# Reshaping an antibody interface on a YugN-like family protein from Thermobacillus

One arginine stands out on the light-chain side of this site: it lies on a strand, and four side chains of the starting antibody converge on it. The target is a YugN-like family protein from Thermobacillus, and the binder is an antibody Fv. All structures and rankings here come from computation; no assay has tested whether any of these designs binds.

Target sequence: MIIEQSGLNGMTSDLAHLDESAEKLGFVRWQWEYNRATYDLKLEDRSNGDEYFLRISTRAVEGKLESPDAILSIESVYIGKATFPHGLDYESPIPEPILNTAKQRLNELKTLLS

Starting antibody, heavy then light chain: VH: QVQLVQSGAEVKKTGSSVKVSCKASGYNFTANPMHWVRQAPGQALEWMGHFVPSSDETKYNDKFKGRVTLTVDRSMSTAYMELSSLRSEDTAMYYCKTIRNLLSYWGQGTMVTVSS VL: DIVMTQSPDSLAVSLGERATINCKSSQSLSDDDDDVYYLTWYQQKPGQPPKLLIYWHSKRASGVPDRFSGSGSGTDFTLTISSLQAEDVAVYYCQNSYDSPYTFGQGTKVEIK

Computed backbone of the complex, before any changes:
Amino acid sequence: MIIEQSGLNGMTSDLAHLDESAEKLGFVRWQWEYNRATYDLKLEDRSNGDEYFLRISTRAVEGKLESPDAILSIESVYIGKATFPHGLDYESPIPEPILNTAKQRLNELKTLLS
Amino acid sequence: QVQLVQSGAEVKKTGSSVKVSCKASGYNFTANPMHWVRQAPGQALEWMGHFVPSSDETKYNDKFKGRVTLTVDRSMSTAYMELSSLRSEDTAMYYCKTIRNLLSYWGQGTMVTVSS
Amino acid sequence: DIVMTQSPDSLAVSLGERATINCKSSQSLSDDDDDVYYLTWYQQKPGQPPKLLIYWHSKRASGVPDRFSGSGSGTDFTLTISSLQAEDVAVYYCQNSYDSPYTFGQGTKVEIK
Repeated sequence: MIIEQSGLNGMTSDLAHLDESAEKLGFVRWQWEYNRATYDLKLEDRSNGDEYFLRISTRAVEGKLESPDAILSIESVYIGKATFPHGLDYESPIPEPILNTAKQRLNELKTLLS
Repeated sequence: QVQLVQSGAEVKKTGSSVKVSCKASGYNFTANPMHWVRQAPGQALEWMGHFVPSSDETKYNDKFKGRVTLTVDRSMSTAYMELSSLRSEDTAMYYCKTIRNLLSYWGQGTMVTVSS
Repeated sequence: DIVMTQSPDSLAVSLGERATINCKSSQSLSDDDDDVYYLTWYQQKPGQPPKLLIYWHSKRASGVPDRFSGSGSGTDFTLTISSLQAEDVAVYYCQNSYDSPYTFGQGTKVEIK
């Protein structure tokens, strides 16, 4: 599920500030390219043990992610259900409590990057 | 609105130093690097370096051979560029610049004239 | 340092005609496999600071008219003005946004023929 109206798309930050802000909110950065990274937040439905990941994709506008001074832009925000063994399902419905928590964390991130 | 306001024009002698200020407003100063770019009259743009307020990291263009020092005052949301051992070829317009939300914001420029 | 070389140094184009500006970098401006290159284009009018036109080699900045487009790959990049207008008279710069120092090309002056 793509979250098109997060208010985050196109926002920029240097890597150091983005890492700090995202970490405060429980995101973990994943990076396997010099110019792109994702920030993942695990969300759990305690009623049945299902797990969801809120994922924020980013791309450098300037510099490389080797360095804390790279400038990143947020490209997209999406949420998926964790599937066995290691996949994400973006098609399954997201429970309203999970979606509300995701949107709250996105609003908090937007404030920190503003 | 994002706004970068630079200090006024300066006339300097060769061998002296100049310090240009750039006061930022309308955005999170600590979340965005401040770049310095100069342009000699009728010449190309030349990147001088940047300062990252969130980490105190700096990077400089080696062309200036350590003559440039970039600093900030976070309490005043102000960036500074100091250029030492001035030469006549340092006569240029000096700009501060930042990138925010996929837009580039530039100060109005500070003309520095270096004469013997 | 990545050297950015523009061609031509100047060009004169009739109103409504296409203007084409080339930029070459001394090395590739990307490590990614999705064909995005970290090259930026600026427009500068006399007495003004530069204005951002294009980022990620081909993406128009907000408020930039559709007649401006960027293209290219690897080390070879092009800025195209599909139908030149009077307000497009300016100097155009490419800039390496991939790795520091973030060097500029020498500029291309566009004039009305």

Numbering is sequential along each chain. Prefixes H: and L: mark antibody residues; residues without a prefix belong to the target.

That arginine is R59. In the starting model L:D34 forms a salt bridge with it, L:Y38 hydrogen-bonds to it, and L:V36 and L:W56 pack against it. Nearby, L:D99 pairs with K64. The heavy chain covers the other side, where H:H50 and H:K59 meet D69, H:N101 bonds to T12, and H:A31 and H:S54 reach D14 and H17.

## 1. H:V52A, L:S30N and L:V36I

This candidate trims a CDR-H2 valine to alanine and changes two CDR-L1 residues, S30 to asparagine and V36 to isoleucine. It ranks better than the starting design and becomes the parent. H:V52 packs on D14 and D69; H:A52 keeps only D69. L:I36 still packs on R59, while L:N30 makes no steady contact. Elsewhere H:K97 loses its salt bridge with E62. The contacts do not explain the gain, and the three substitutions cannot be separated.

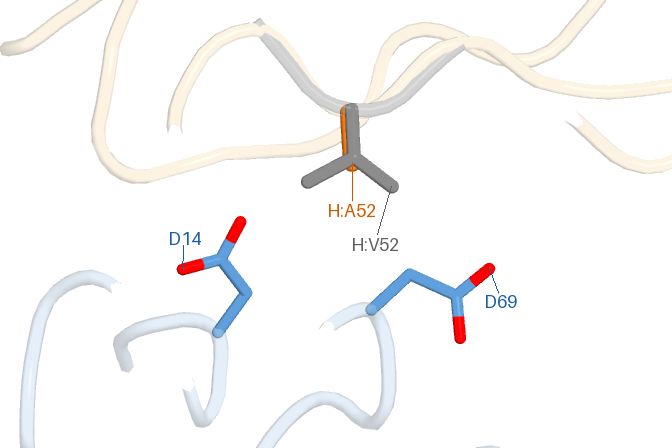
Close-up of H:V52A, with the old side chain in gray, the new one in orange and target residues D14 and D69 in blue. In every panel, a dashed line is a polar contact in that particular model; some don't hold up in repeat predictions, and the text doesn't count them.

## 2. H:T30I, H:S55T and L:Y38N

Here two heavy-chain loop residues change, T30 to isoleucine and S55 to threonine, and L:Y38 in CDR-L1 becomes asparagine. The candidate ranks level with the parent, which stays. L:Y38 packs on N35, R59 and A60 and hydrogen-bonds to R59; L:N38 keeps none of this and bonds instead to the backbone of A60. H:I30 and H:T55 touch the target only lightly. New hydrogen bonds from L:D31 to the backbone of Y34 and N35 may offset the lost aromatic surface.

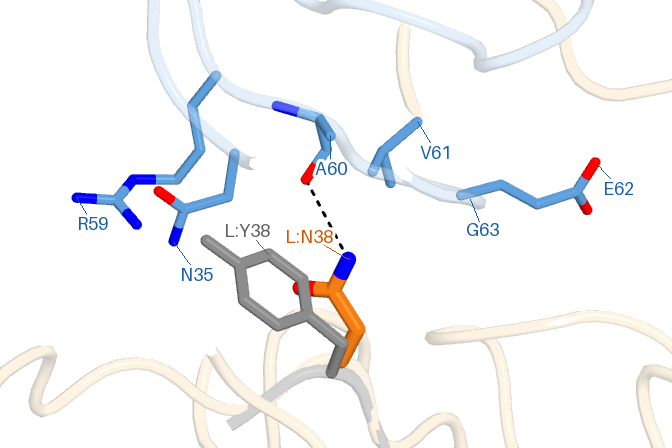
Close-up of L:Y38N, with target residues N35, R59, A60, V61, E62 and G63.

## 3. L:D34E, L:I36F and L:S97A

All three substitutions fall in the light chain: D34 lengthens to glutamate, I36 becomes phenylalanine, and S97 in CDR-L3 becomes alanine. The candidate scores below the parent and is set aside. L:E34 retains the salt bridge with R59 and adds packing on N35, though it also stays close to the like-charged E33. L:F36 still packs on R59, and L:A97 keeps both its packing on E62 and its backbone hydrogen bond with G63. L:Y38, however, no longer packs on R59. One inference is that the larger side chains at 34 and 36 crowd the surroundings of that arginine.

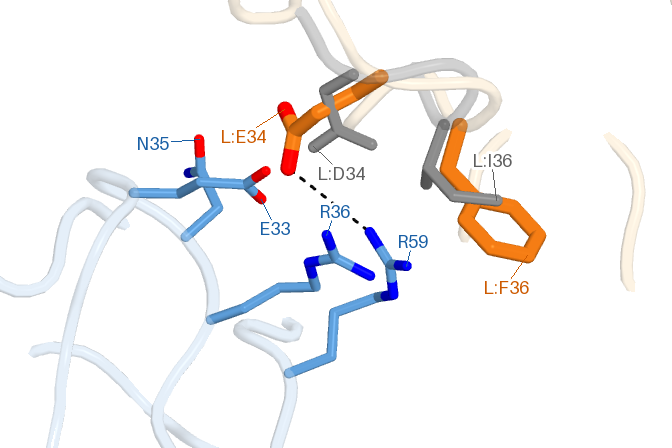
Close-up of L:D34E and L:I36F, with target residues E33, N35, R36 and R59.

## 4. L:D99F

A single substitution replaces the CDR-L3 aspartate facing K64 with phenylalanine. The candidate ranks better and is the new parent. L:D99 both packs on K64 and forms a salt bridge with it; L:F99 keeps the packing but has no charge to offer. L:D31 now forms a salt bridge with K64 instead, and L:N30 gains a hydrogen bond to N35. A plausible reading is that L:D31 answers the lysine's charge while the aromatic ring covers its carbon chain.

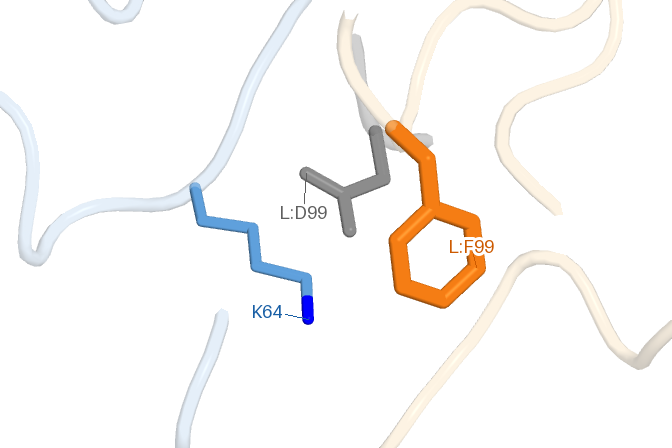
Close-up of L:D99F, with target residue K64.

## 5. H:T30I, H:R100V and L:H57N

This candidate brings back isoleucine at H:30, replaces R100 in CDR-H3 with valine, and changes L:H57 in CDR-L2 to asparagine. It scores about the same as the parent, which is retained. H:R100 hydrogen-bonds to the backbone of L113, whereas H:V100 only brushes T12. H:I30 stays at the margin near D14 and H17, and position L:57 has no steady contact before or after. L:Y98 also loses its contacts with N35. These losses bring no clear penalty, and the contacts do not show why.

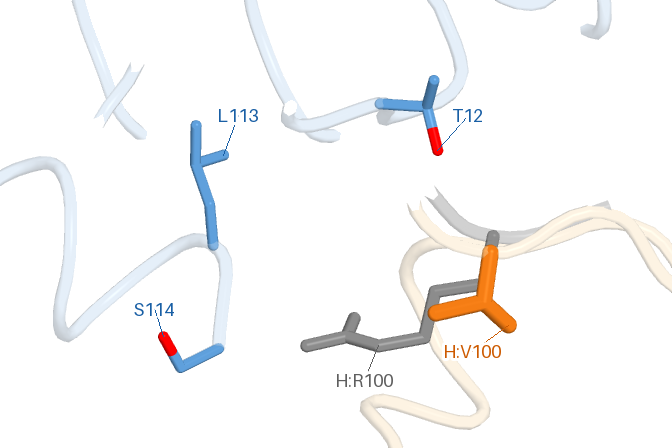
Close-up of H:R100V, with target residues T12, L113 and S114.

## 6. H:I99F, H:N101G and L:D32V

Two CDR-H3 residues change, I99 to phenylalanine and N101 to glycine, together with L:D32 to valine in CDR-L1. The candidate ranks worse, so the parent stands. H:F99 keeps I71 and adds V61. H:G101 preserves the backbone hydrogen bond to T12 but loses the side chain's bond to that residue's backbone. L:D32 sits close to the like-charged E33, yet it bonds to N35 and to the backbone of Y34 and N35; L:V32 has no steady contact. Valine's inability to hydrogen-bond through its side chain probably contributes.

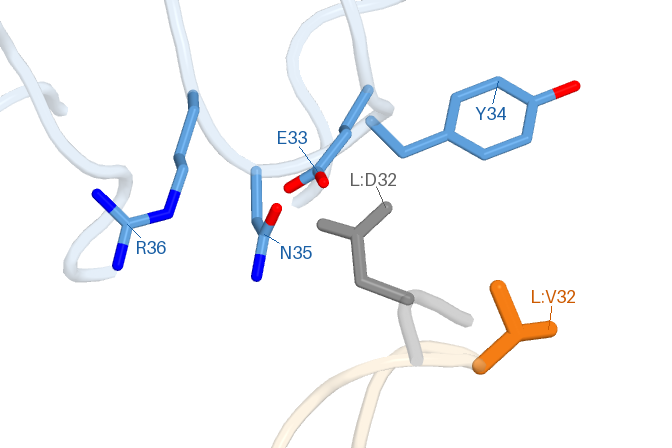
Close-up of L:D32V, with target residues E33, Y34, N35 and R36.

## 7. L:D31Q, L:D34N and L:S97F

Two CDR-L1 aspartates become their uncharged relatives, glutamine at 31 and asparagine at 34, and L:S97 becomes phenylalanine. The candidate scores far below the parent and is dropped. L:Q31 replaces a salt bridge with K64 by a hydrogen bond, and L:N34 has only faint contact where L:D34 pairs with R59. L:F97 gains packing on E62 and keeps the backbone bond with G63. The likeliest cause is the loss of two negative charges facing basic residues, although L:S97F is not tested apart from them.

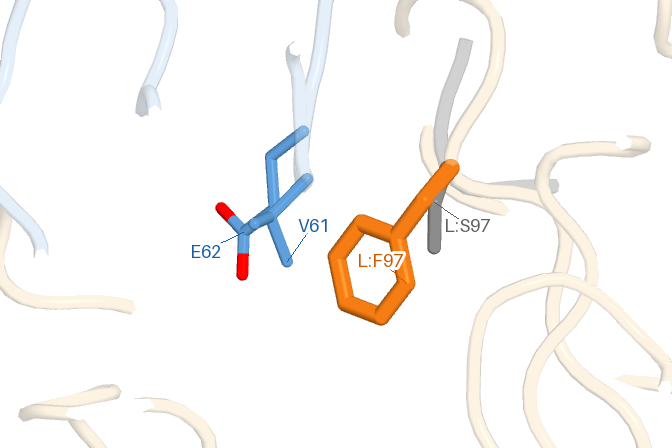
Close-up of L:S97F, with target residues V61 and E62.

## 8. H:H50Y

The CDR-H2 histidine that meets D69 becomes tyrosine, with nothing else altered. This candidate ranks far worse, and the parent remains. H:Y50 still hydrogen-bonds to D69 and packs on it, so the direct contact survives. Its neighbors fare differently: H:A52 and H:E57 no longer pack on D69, and H:S55 leaves P68. The bulkier tyrosine may displace the surrounding loop.

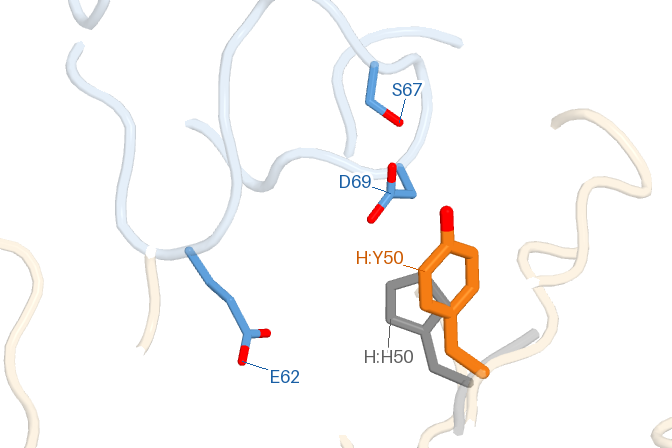
Close-up of H:H50Y, with target residues E62, S67 and D69.

## 9. H:T30I, H:N32H and H:T58P

Three heavy-chain positions change: T30 to isoleucine and N32 to histidine in CDR-H1, and T58 to proline in CDR-H2. The result is level with the parent, which is kept. H:N32 barely reaches T12, but H:H32 packs on it and hydrogen-bonds to both its side chain and its backbone. H:I30 remains marginal and H:P58 makes no steady contact. Against these gains, H:E57 loses its packing on P68 and D69, which may cancel the benefit at T12.

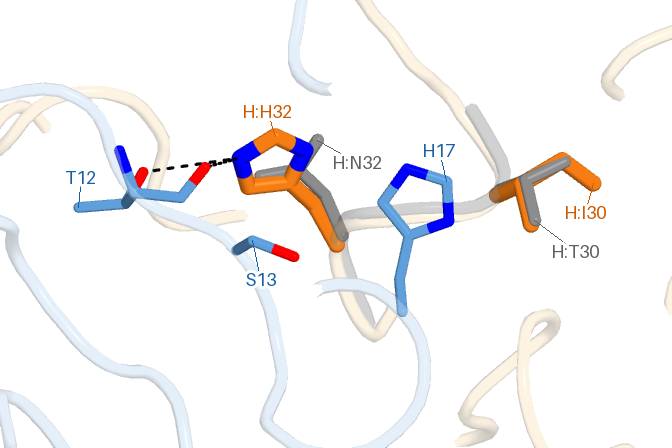
Close-up of H:N32H and H:T30I, with target residues T12, S13 and H17.

## 10. H:A31P, H:L102F and L:Y38L

This candidate puts proline at H:31, phenylalanine at H:102 and leucine at L:38. It neither gains nor loses appreciably in rank, and the parent stays. H:P31 keeps the backbone hydrogen bond with D14 and adds packing on S13. H:F102 packs on the same four residues as leucine: G10, T12, V61 and S73. L:L38 gives up the hydrogen bond to R59 and the contact with N35, but packs on A60, V61 and E62. New nonpolar contact may compensate for the lost polar one.

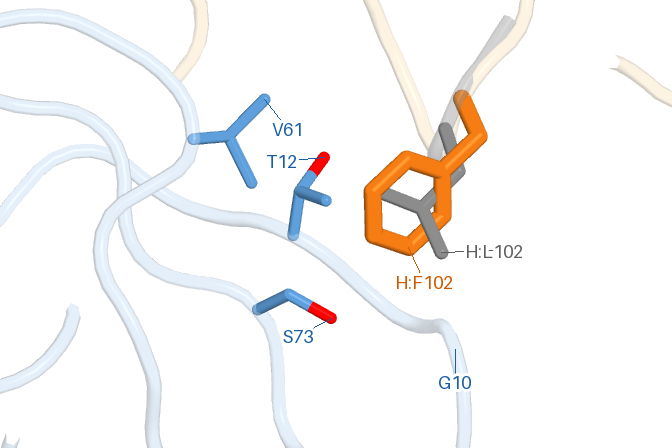
Close-up of H:L102F, with target residues G10, T12, V61 and S73.

## 11. H:S54A, H:N101Q and L:D32G

Here H:S54 becomes alanine, H:N101 becomes glutamine and L:D32 becomes glycine. The candidate ranks worse than the parent and is not carried forward. H:A54 packs on A16 and H17 but loses the hydrogen bond to D14. H:Q101 retains only the backbone hydrogen bond to T12, and L:G32 has no steady contact in place of the aspartate's bonds to Y34 and N35. All three positions lose side-chain hydrogen bonding, a likely shared cause that cannot be divided among them.

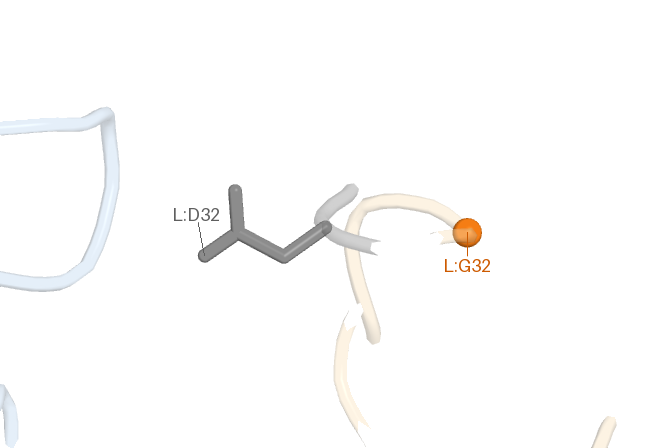
Close-up of L:D32G, with the old binder laid onto the new pose; no target residue is close enough to be drawn.

## 12. H:T30I, H:N32H and H:R100V

This combination joins three substitutions already seen in other company: isoleucine at H:30, histidine at H:32 and valine at H:100. It scores above the parent and replaces it. H:H32 again packs on T12 and hydrogen-bonds to its side chain and backbone. H:V100 gives up the arginine's bond to the backbone of L113, but H:N28 now makes one there. H:P33 also gains packing on D69. The new polar contacts at T12 may help, though no candidate isolates H:N32H.

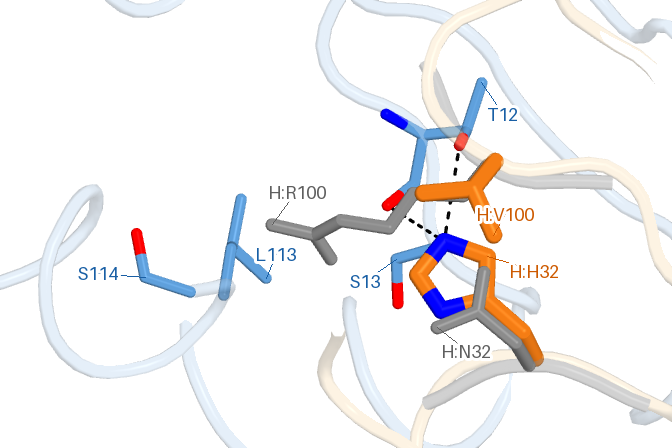
Close-up of H:N32H and H:R100V, with target residues T12, S13, L113 and S114.

## 13. H:N28T, L:N30S and L:Y102W

H:N28 becomes threonine, L:N30 reverts to serine, and L:Y102 in CDR-L3 becomes tryptophan. The candidate ranks far below the parent, which is unchanged. H:T28 still bonds to the backbone of L113 and S114 but loses L112 and its packing. L:S30 loses the hydrogen bond to N35, while L:W102 keeps its packing on E62 and G63. H:H32 also loses its hydrogen bonds to T12. Lost polar contacts are a reasonable partial explanation, with no single substitution identified as the cause.

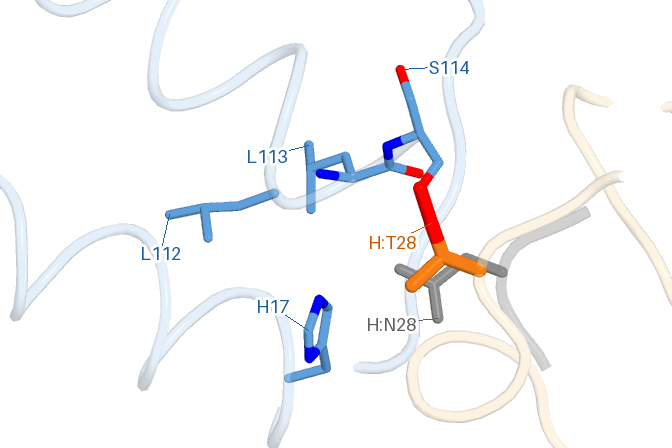
Close-up of H:N28T, with target residues H17, L112, L113 and S114.

## 14. H:S54R, H:S55D and L:Y38W

Two neighboring CDR-H2 serines become arginine and aspartate, and L:Y38 becomes tryptophan. The candidate scores below the parent and goes no further. H:R54 gains a salt bridge with E20 but loses the hydrogen bond to D14; H:D55 touches the target only lightly. L:W38 packs more widely, on N35, R59, A60 and V61, yet trades its hydrogen bond to R59 for one to the backbone of A60. More contact does not bring a better rank here, perhaps because the larger side chains disturb their neighbors.

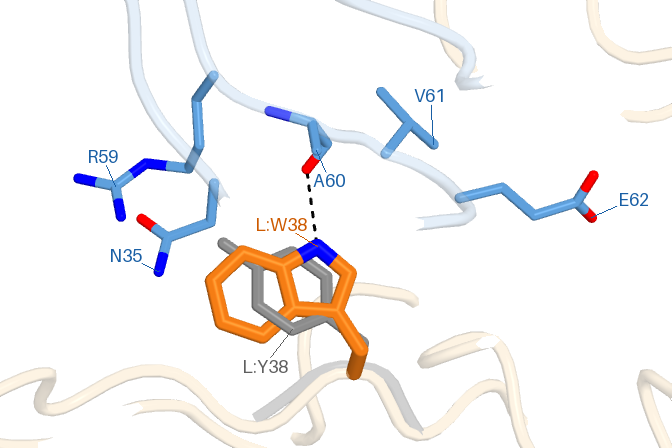
Close-up of L:Y38W, with target residues N35, R59, A60, V61 and E62.

## 15. H:I30Y

One substitution turns the CDR-H1 isoleucine into tyrosine. The candidate ranks on a par with the parent, so isoleucine stays. H:I30 lies loosely near D14 and H17, whereas H:Y30 packs on H17. Meanwhile H:L102 loses packing on T12 and L:W56 on S73. The small losses may offset the aromatic contact.

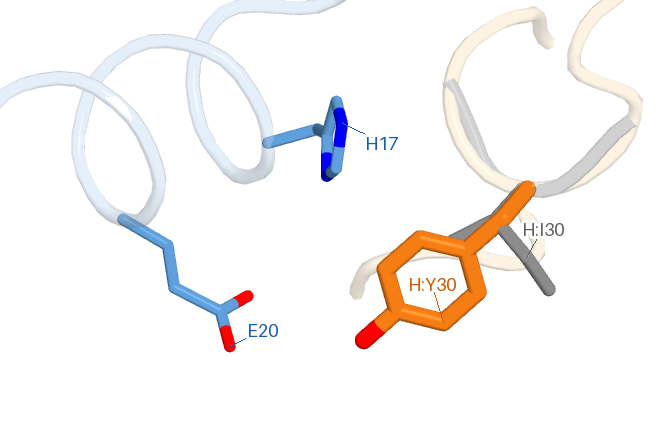
Close-up of H:I30Y, with target residues H17 and E20.

## The best design

The best design is the one from candidate 12. It scores far above the start, and its interface is confidently predicted. It carries H:T30I, H:N32H, H:V52A, H:R100V, L:S30N, L:V36I and L:D99F.

Final antibody, heavy then light chain: VH: QVQLVQSGAEVKKTGSSVKVSCKASGYNFIAHPMHWVRQAPGQALEWMGHFAPSSDETKYNDKFKGRVTLTVDRSMSTAYMELSSLRSEDTAMYYCKTIVNLLSYWGQGTMVTVSS VL: DIVMTQSPDSLAVSLGERATINCKSSQSLNDDDDDIYYLTWYQQKPGQPPKLLIYWHSKRASGVPDRFSGSGSGTDFTLTISSLQAEDVAVYYCQNSYFSPYTFGQGTKVEIK

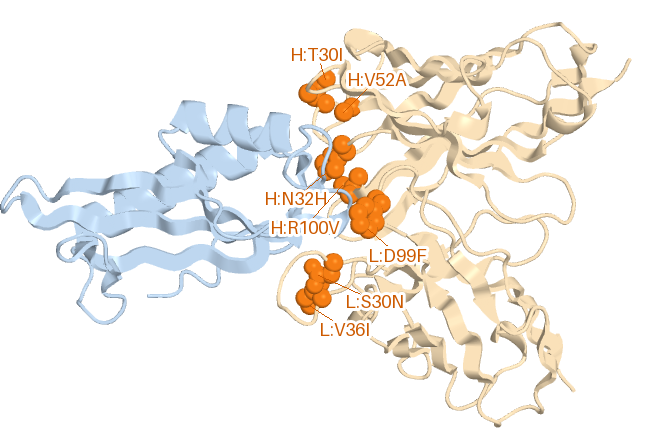
The whole final complex, with the target in pale blue, the binder in pale orange, and side chains that differ from the start shown as orange spheres.

## What this target wants from a binder

The predictions favor acidic side chains opposite the basic patch. L:D34 pairs with R59 and L:D31 with K64, and neutralizing both together accompanies a large drop. At L:99, the single substitution clearly favors phenylalanine over aspartate on K64, in a model where L:D31 supplies the charge. L:D32 is best left as it is: both replacements lose its hydrogen bonds and rank worse, though H:N101 changes each time as well.

On the heavy chain, H:50 is the clearest position to protect, because tyrosine alone costs a great deal even with the D69 contact intact. T12 appears to suit polar partners, histidine at H:32 and asparagine at H:101, but neither is isolated. Asparagine at H:28 and serine at H:54 also look worth keeping, with the same reservation.

Other positions are more forgiving. H:30 accepts isoleucine or tyrosine with little difference between them. At L:38, asparagine and leucine appear in candidates level with the parent, and tryptophan in one that ranks worse. The predictions therefore advise against adding bulk merely to gain contacts, and against giving up charge or hydrogen bonding where the target offers a partner.